A minibinder against an RTX toxin-activating lysine-acyltransferase

A phenylalanine sits almost at the start of the target chain, on a short helix that also offers a leucine and an arginine. It marks one side of our site on the RTX toxin-activating lysine-acyltransferase from Candidatus Rhodobacter lobularis. Every structure and binding outcome here comes from computation, and none from measurement.

Here is the target: MSFLYLRSGRHQNEPLKQIRRLIQPPVDLGFYKILELDGVPRAAVLWAFLNPETEHDLVHHGRILPKSWLSGDRMWIVEIIAPYNQQLGATAMNWLRRAVPEDVKRVRYMRTTPGRQNRIVEVSRGPGAIRGAKVISPADL

And here is the starting binder, 81 residues long: MTVKEALEEMAKKLKRYNPNYSASEIDFPVGILAVLLEGLGYDPKTSNVSKKELDRLFRLIIKAVDSDVTMKQLIAQAKAN

That phenylalanine is target Phe3. The binder's second helix lies across it and reaches to target Asp28, while a later binder loop runs along target residues 12 to 20. We compare each variant with the reference, the best design so far.

We begin with Val65Pro, in that loop, where the valine only grazes target Leu16, Lys17 and Arg20. What happens to predicted binding is that it stays put, so the reference is unchanged. Proline rests on target Arg20, but binder Ile32 leaves target Leu16 and binder Lys72 stops packing on target Asn13. The gain and losses may cancel.

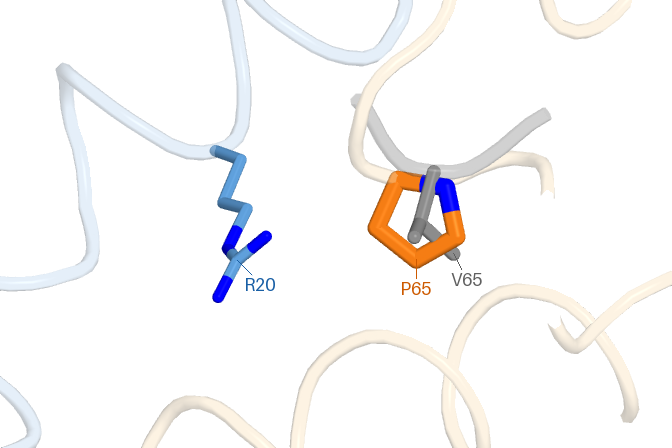
Val65Pro beside target Arg20, with the old side chain gray, the new one orange and target residues blue. Only one of the repeated predictions is pictured each time, with dashes for its possible hydrogen bonds; the description keeps to bonds found in a majority of the models.

Next is Ser22Tyr, replacing a loop serine that hydrogen-bonds to target Asp28. For predicted binding, this is beneficial, and the variant becomes the reference. Yet the tyrosine gives up the hydrogen bond and hardly reaches Asp28, so the contacts do not explain the gain.

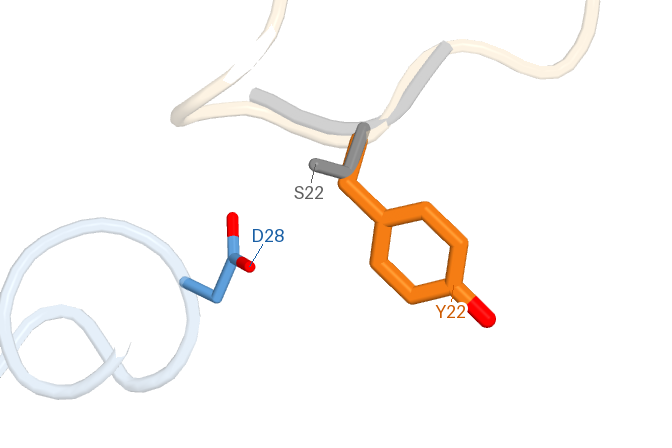
Ser22Tyr beside target Asp28.

Now take Ala23Ile/Asp27His/Asp68Glu. The backbone of Ala23 bonds to target Asp28, Asp27 hydrogen-bonds to target Met1 and Ser2, and Asp68 forms a salt bridge with target Lys17. Carrying these replacements, the binder is expected to attach far less firmly. All those polar links disappear, even though glutamate keeps the charge at 68. Their loss probably matters, but we cannot apportion the blame.

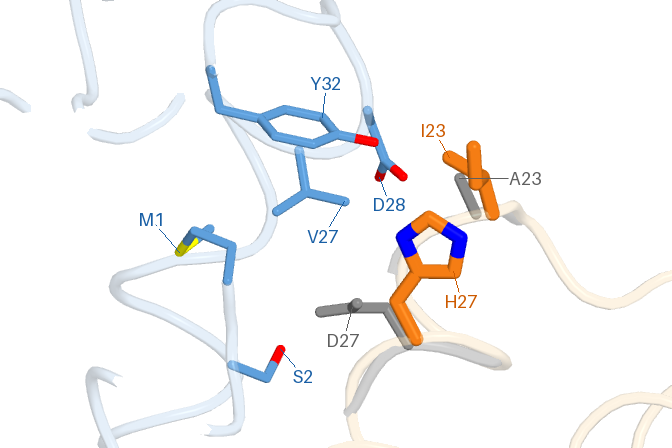
Asp27His and Ala23Ile near target Met1, Ser2, Val27, Asp28 and Tyr32.

In Ala34Arg/Asp66Lys/Ser67Glu, the alanine lies on target Phe3, the aspartate pairs with target Arg20, and the serine's backbone bonds to that of target Lys17. Modelled recognition of the target is intact but no better, and the reference stands. Positions 66 and 67 lose steady contact, while Arg34 spans target Phe3 and Pro41 and binder Lys45 pairs with target Asp38. The new contacts may offset the lost ones.

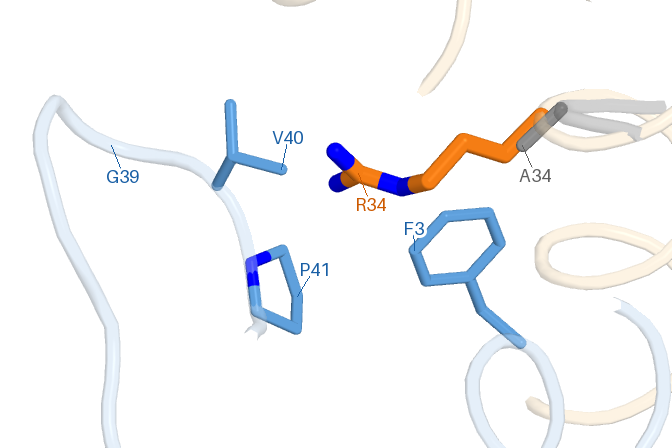
Ala34Arg near target Phe3, Val40 and Pro41.

Consider Asp27Glu/Ala34Met/Val69Ala. Asp27 holds target Met1 and Ser2, Ala34 touches target Phe3, and Val69 bonds backbone to backbone with target Leu16. This variant is predicted to bind more tightly than the reference, and all three replacements go forward. Glutamate keeps the hydrogen bonds and packs on target Ser2 and Val27, and alanine keeps the backbone bond. Methionine reaches across target Phe3 to Pro41, plausibly a good use of a flexible, nonpolar chain, though no replacement is isolated here.

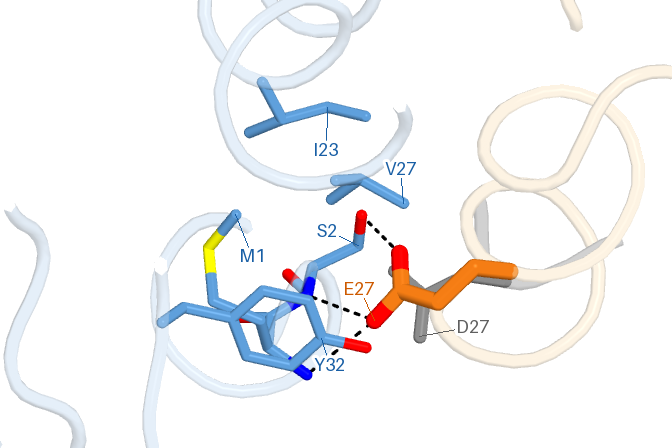
Asp27Glu near target Met1, Ser2 and Val27.

Lys45Arg changes a loop lysine that, in this reference, forms a salt bridge with target Asp38. Predicted binding stays where it is, and we keep the lysine. Arginine only brushes target Asp38 and Val40, which suggests that the bridge contributes little.

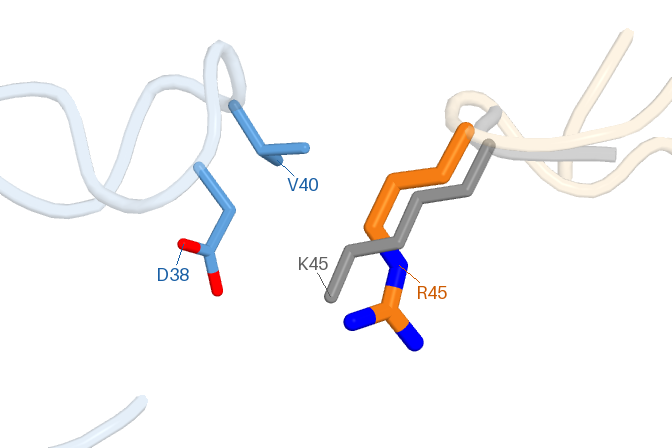
Lys45Arg beside target Asp38 and Val40.

We turn to Phe28Trp/Pro44Gly/Asp68Pro. Phe28 nestles among target Leu6, Leu16, Ile19, Arg20 and Ile23, Pro44 rests on target Val40, and Asp68 pairs with target Lys17. For computed binding, the combination is very harmful. No reliable arrangement of the complex emerges, so we have no new contacts to read. Tryptophan may be too large for the pocket, but glycine could also loosen its loop, and proline removes a charge.

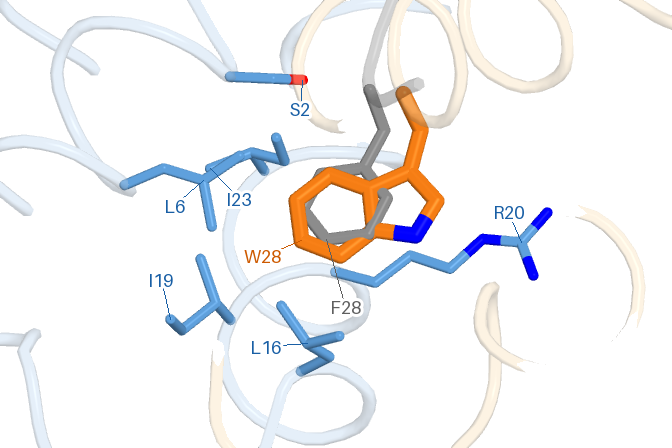
Phe28Trp among target Leu6, Leu16, Ile19, Arg20 and Ile23.

With Met34Phe/Lys45Arg/Asp68His, we replace the methionine on target Phe3 and Pro41 and the partners of target Asp38 and Lys17. So changed, the binder is expected to attach less firmly. Phe34 keeps target Phe3 but loses Pro41, and both salt bridges go. Since Lys45Arg alone is neutral, suspicion falls mainly on the other two replacements.

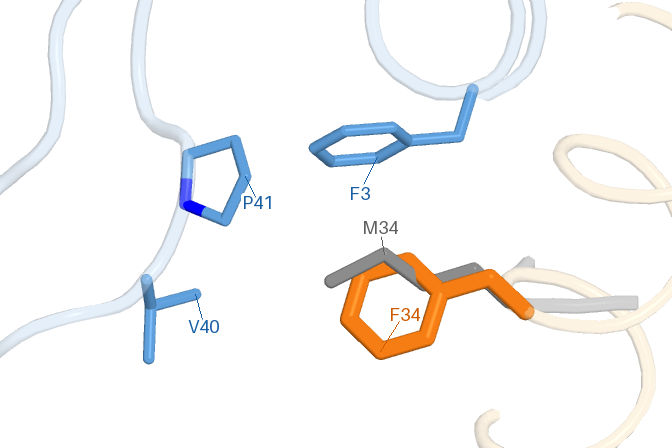
Met34Phe near target Phe3, Val40 and Pro41.

Tyr22Ser/Glu27Asp/Met34Ala restores three starting residues. The tyrosine skims target Asp28, the glutamate holds target Met1 and Ser2, and the methionine covers target Phe3 and Pro41. In this variant, predicted recognition is much poorer. Serine regains its bond to Asp28 and aspartate keeps the bonds at 27, but alanine falls short of Pro41, and binder Met71 leaves target Leu6. Only Val69Ala remains of the accepted changes, so it seems insufficient by itself.

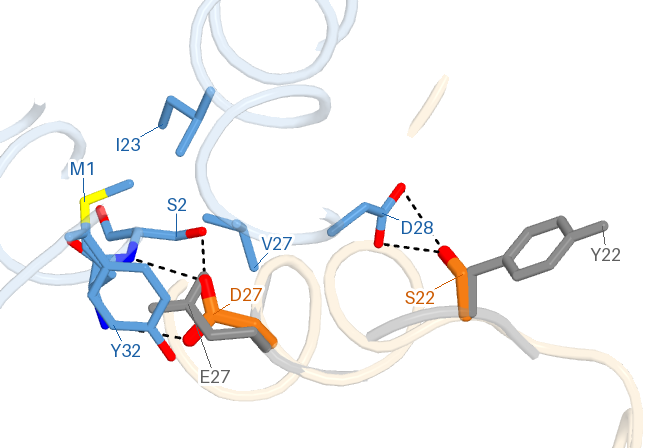
Glu27Asp and Tyr22Ser near target Met1, Ser2, Val27 and Asp28.

Next comes Met10Phe/Tyr22Ser/Val65Pro. Met10, in the first helix, has no lasting target contact, Tyr22 skims target Asp28, and Val65 grazes target Leu16, Lys17 and Arg20. The variant is computed to bind more tightly and becomes the reference. Serine again bonds to Asp28, proline makes only light contact, and Phe10 stays off the interface. Phe10 might improve the binder's own packing, but that is conjecture. The gain does suggest that Tyr22Ser is not the main trouble in the preceding variant.

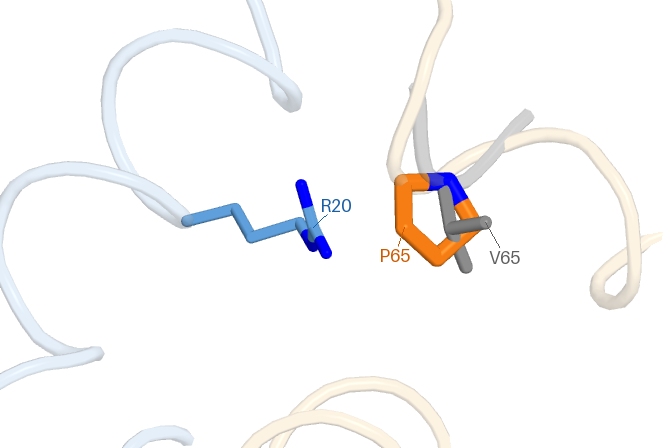
Val65Pro beside target Arg20.

Ser24Tyr replaces a serine at the head of the second helix, which packs on target Gln24 and Val27 and bonds to target Asp28 through both backbone and side chain. What happens to predicted binding is that it drops steeply. The tyrosine reaches instead to target Arg20, Ile23 and Gln24, and binder residues 22, 23 and 24 all lose their bonds to Asp28. The ring probably pushes the helix end away from that carboxylate.

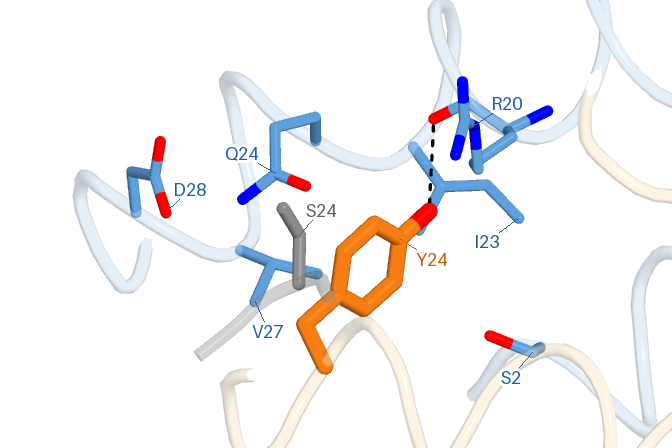
Ser24Tyr near target Arg20, Ile23, Gln24, Val27 and Asp28.

Further along the helix, Val35Phe replaces a valine lying on target Phe3, Leu6 and Arg7. For predicted binding, this is beneficial, and the phenylalanine joins the reference. It has the same partners, and binder Glu38 now packs on target Phe3, although binder Phe28 leaves target Leu6 and binder Met71 leaves target Gln12. The larger, flat side chain likely covers this patch more fully.

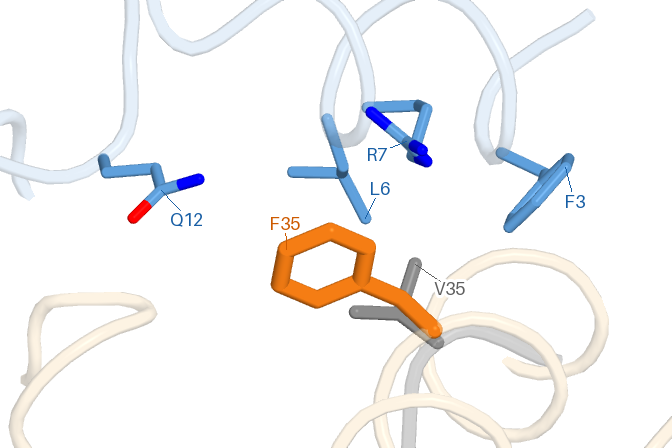
Val35Phe among target Phe3, Leu6, Arg7 and Gln12.

Now Ala23Ser/Glu27Asp/Asp68Asn alters the residues that hold target Asp28, target Met1 and Ser2, and target Lys17, respectively. Carrying these, the binder is expected to attach much less firmly. The hydrogen bonds at 23 and 27 survive, but the shorter aspartate no longer packs on Met1 and Ser2, and neutral asparagine cannot form the salt bridge. Either loss could contribute.

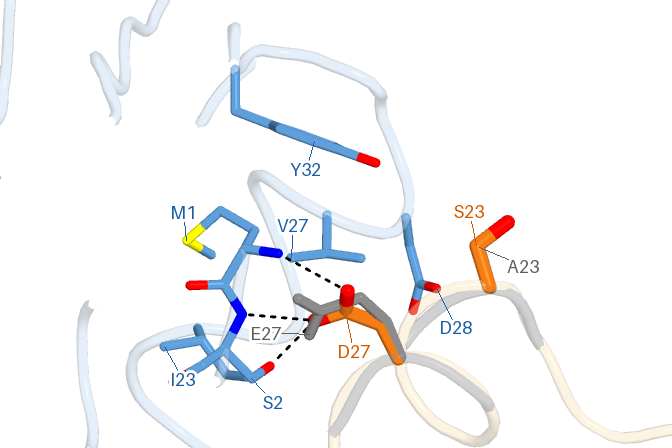
Glu27Asp and Ala23Ser near target Met1, Ser2, Val27 and Asp28.

Ala64Glu changes a third-helix alanine in light contact with target Leu16. Modelled recognition is poorer in this variant. Glutamate touches Leu16 just as lightly, while binder Ser67 loses its backbone bond to target Lys17. A longer, charged side chain beside the leucine may disturb the adjoining loop.

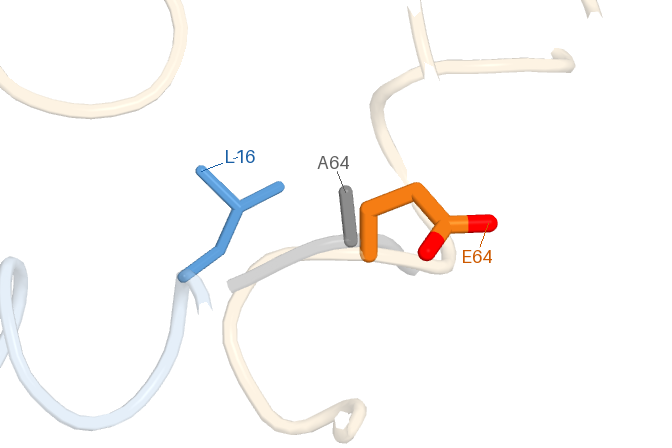
Ala64Glu beside target Leu16.

In Ala23Glu/Phe35Ile/Met71Leu, the alanine's backbone bonds to target Asp28, the phenylalanine covers target Phe3, Leu6 and Arg7, and the methionine lies on target Leu6 and Leu16. This variant is predicted to bind far less tightly than the reference. All those partners remain, and Glu23 even adds a hydrogen bond to target Tyr32, though binder Glu38 leaves target Phe3. The contacts hardly explain so large a fall; a poorer fit, or repulsion between Glu23 and target Asp28, is possible.

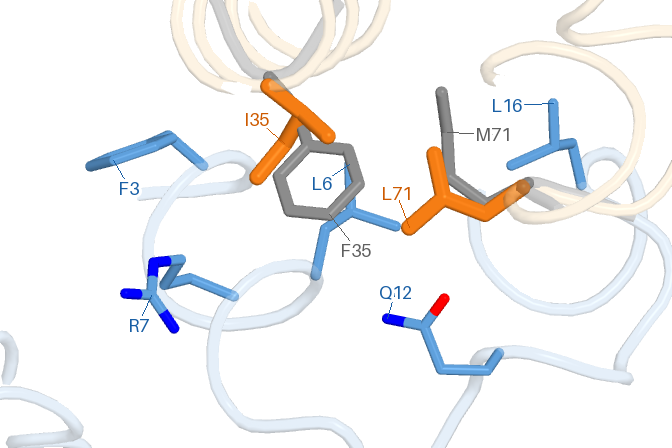
Phe35Ile and Met71Leu near target Phe3, Leu6, Arg7 and Leu16.

Met71Lys replaces that same fourth-helix methionine on target Leu6 and Leu16. Predicted binding goes sharply down. The lysine finds no stable contact, and the binder settles in a different position. Burying a charge against two leucines is costly, which likely makes the original arrangement unfavorable.

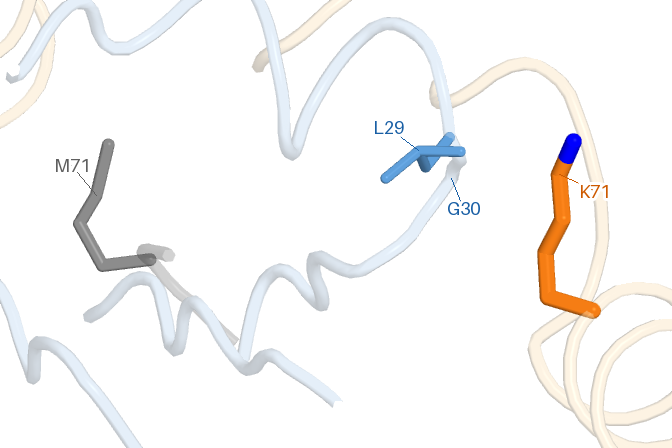
Met71Lys with the old binder laid onto the new pose, near target Leu29 and Gly30.

The best design overall is therefore the reference reached with Val35Phe, which carries Met10Phe/Asp27Glu/Ala34Met/Val35Phe/Val65Pro/Val69Ala. It is predicted to bind far better than the starting binder, and its interface is modelled with confidence.

Its sequence is: MTVKEALEEFAKKLKRYNPNYSASEIEFPVGILMFLLEGLGYDPKTSNVSKKELDRLFRLIIKAPDSDATMKQLIAQAKAN

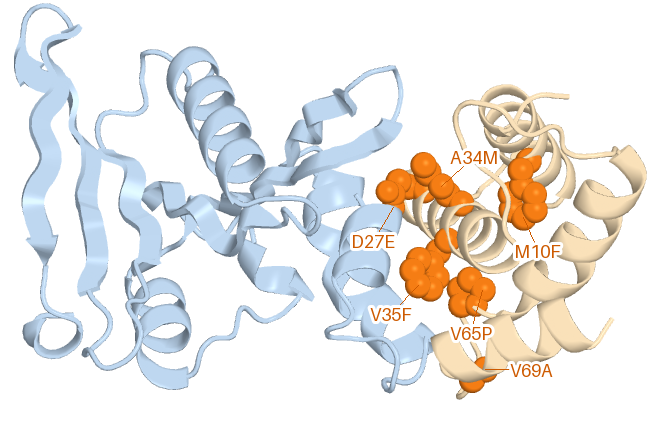
The final complex, with the target pale blue, the binder pale orange and side chains that differ from the start as orange spheres.

So what does this target want? The predictions favor nonpolar cover for target Phe3, Leu6 and Leu16. That means an aromatic ring at binder position 35 and methionine at 71, both supported by single replacements. Binder Phe28 fills the neighboring pocket and Met34 reaches target Pro41, though these are tested only in combinations.

Around that core, the predictions favor a small serine at binder position 24, which works with residues 22 and 23 to hold target Asp28, and glutamate at 27 against target Met1 and Ser2. They also favor keeping binder Asp68 opposite target Lys17: every variant replacing it fares worse, although each carries other changes. The backbone bonds from binder residues 67 and 69 to target Lys17 and Leu16 look worth preserving, while the salt bridges from binder positions 45 and 66 seem more dispensable. What the predictions warn against is a bulky ring at binder position 24, lysine at 71 and glutamate at 64.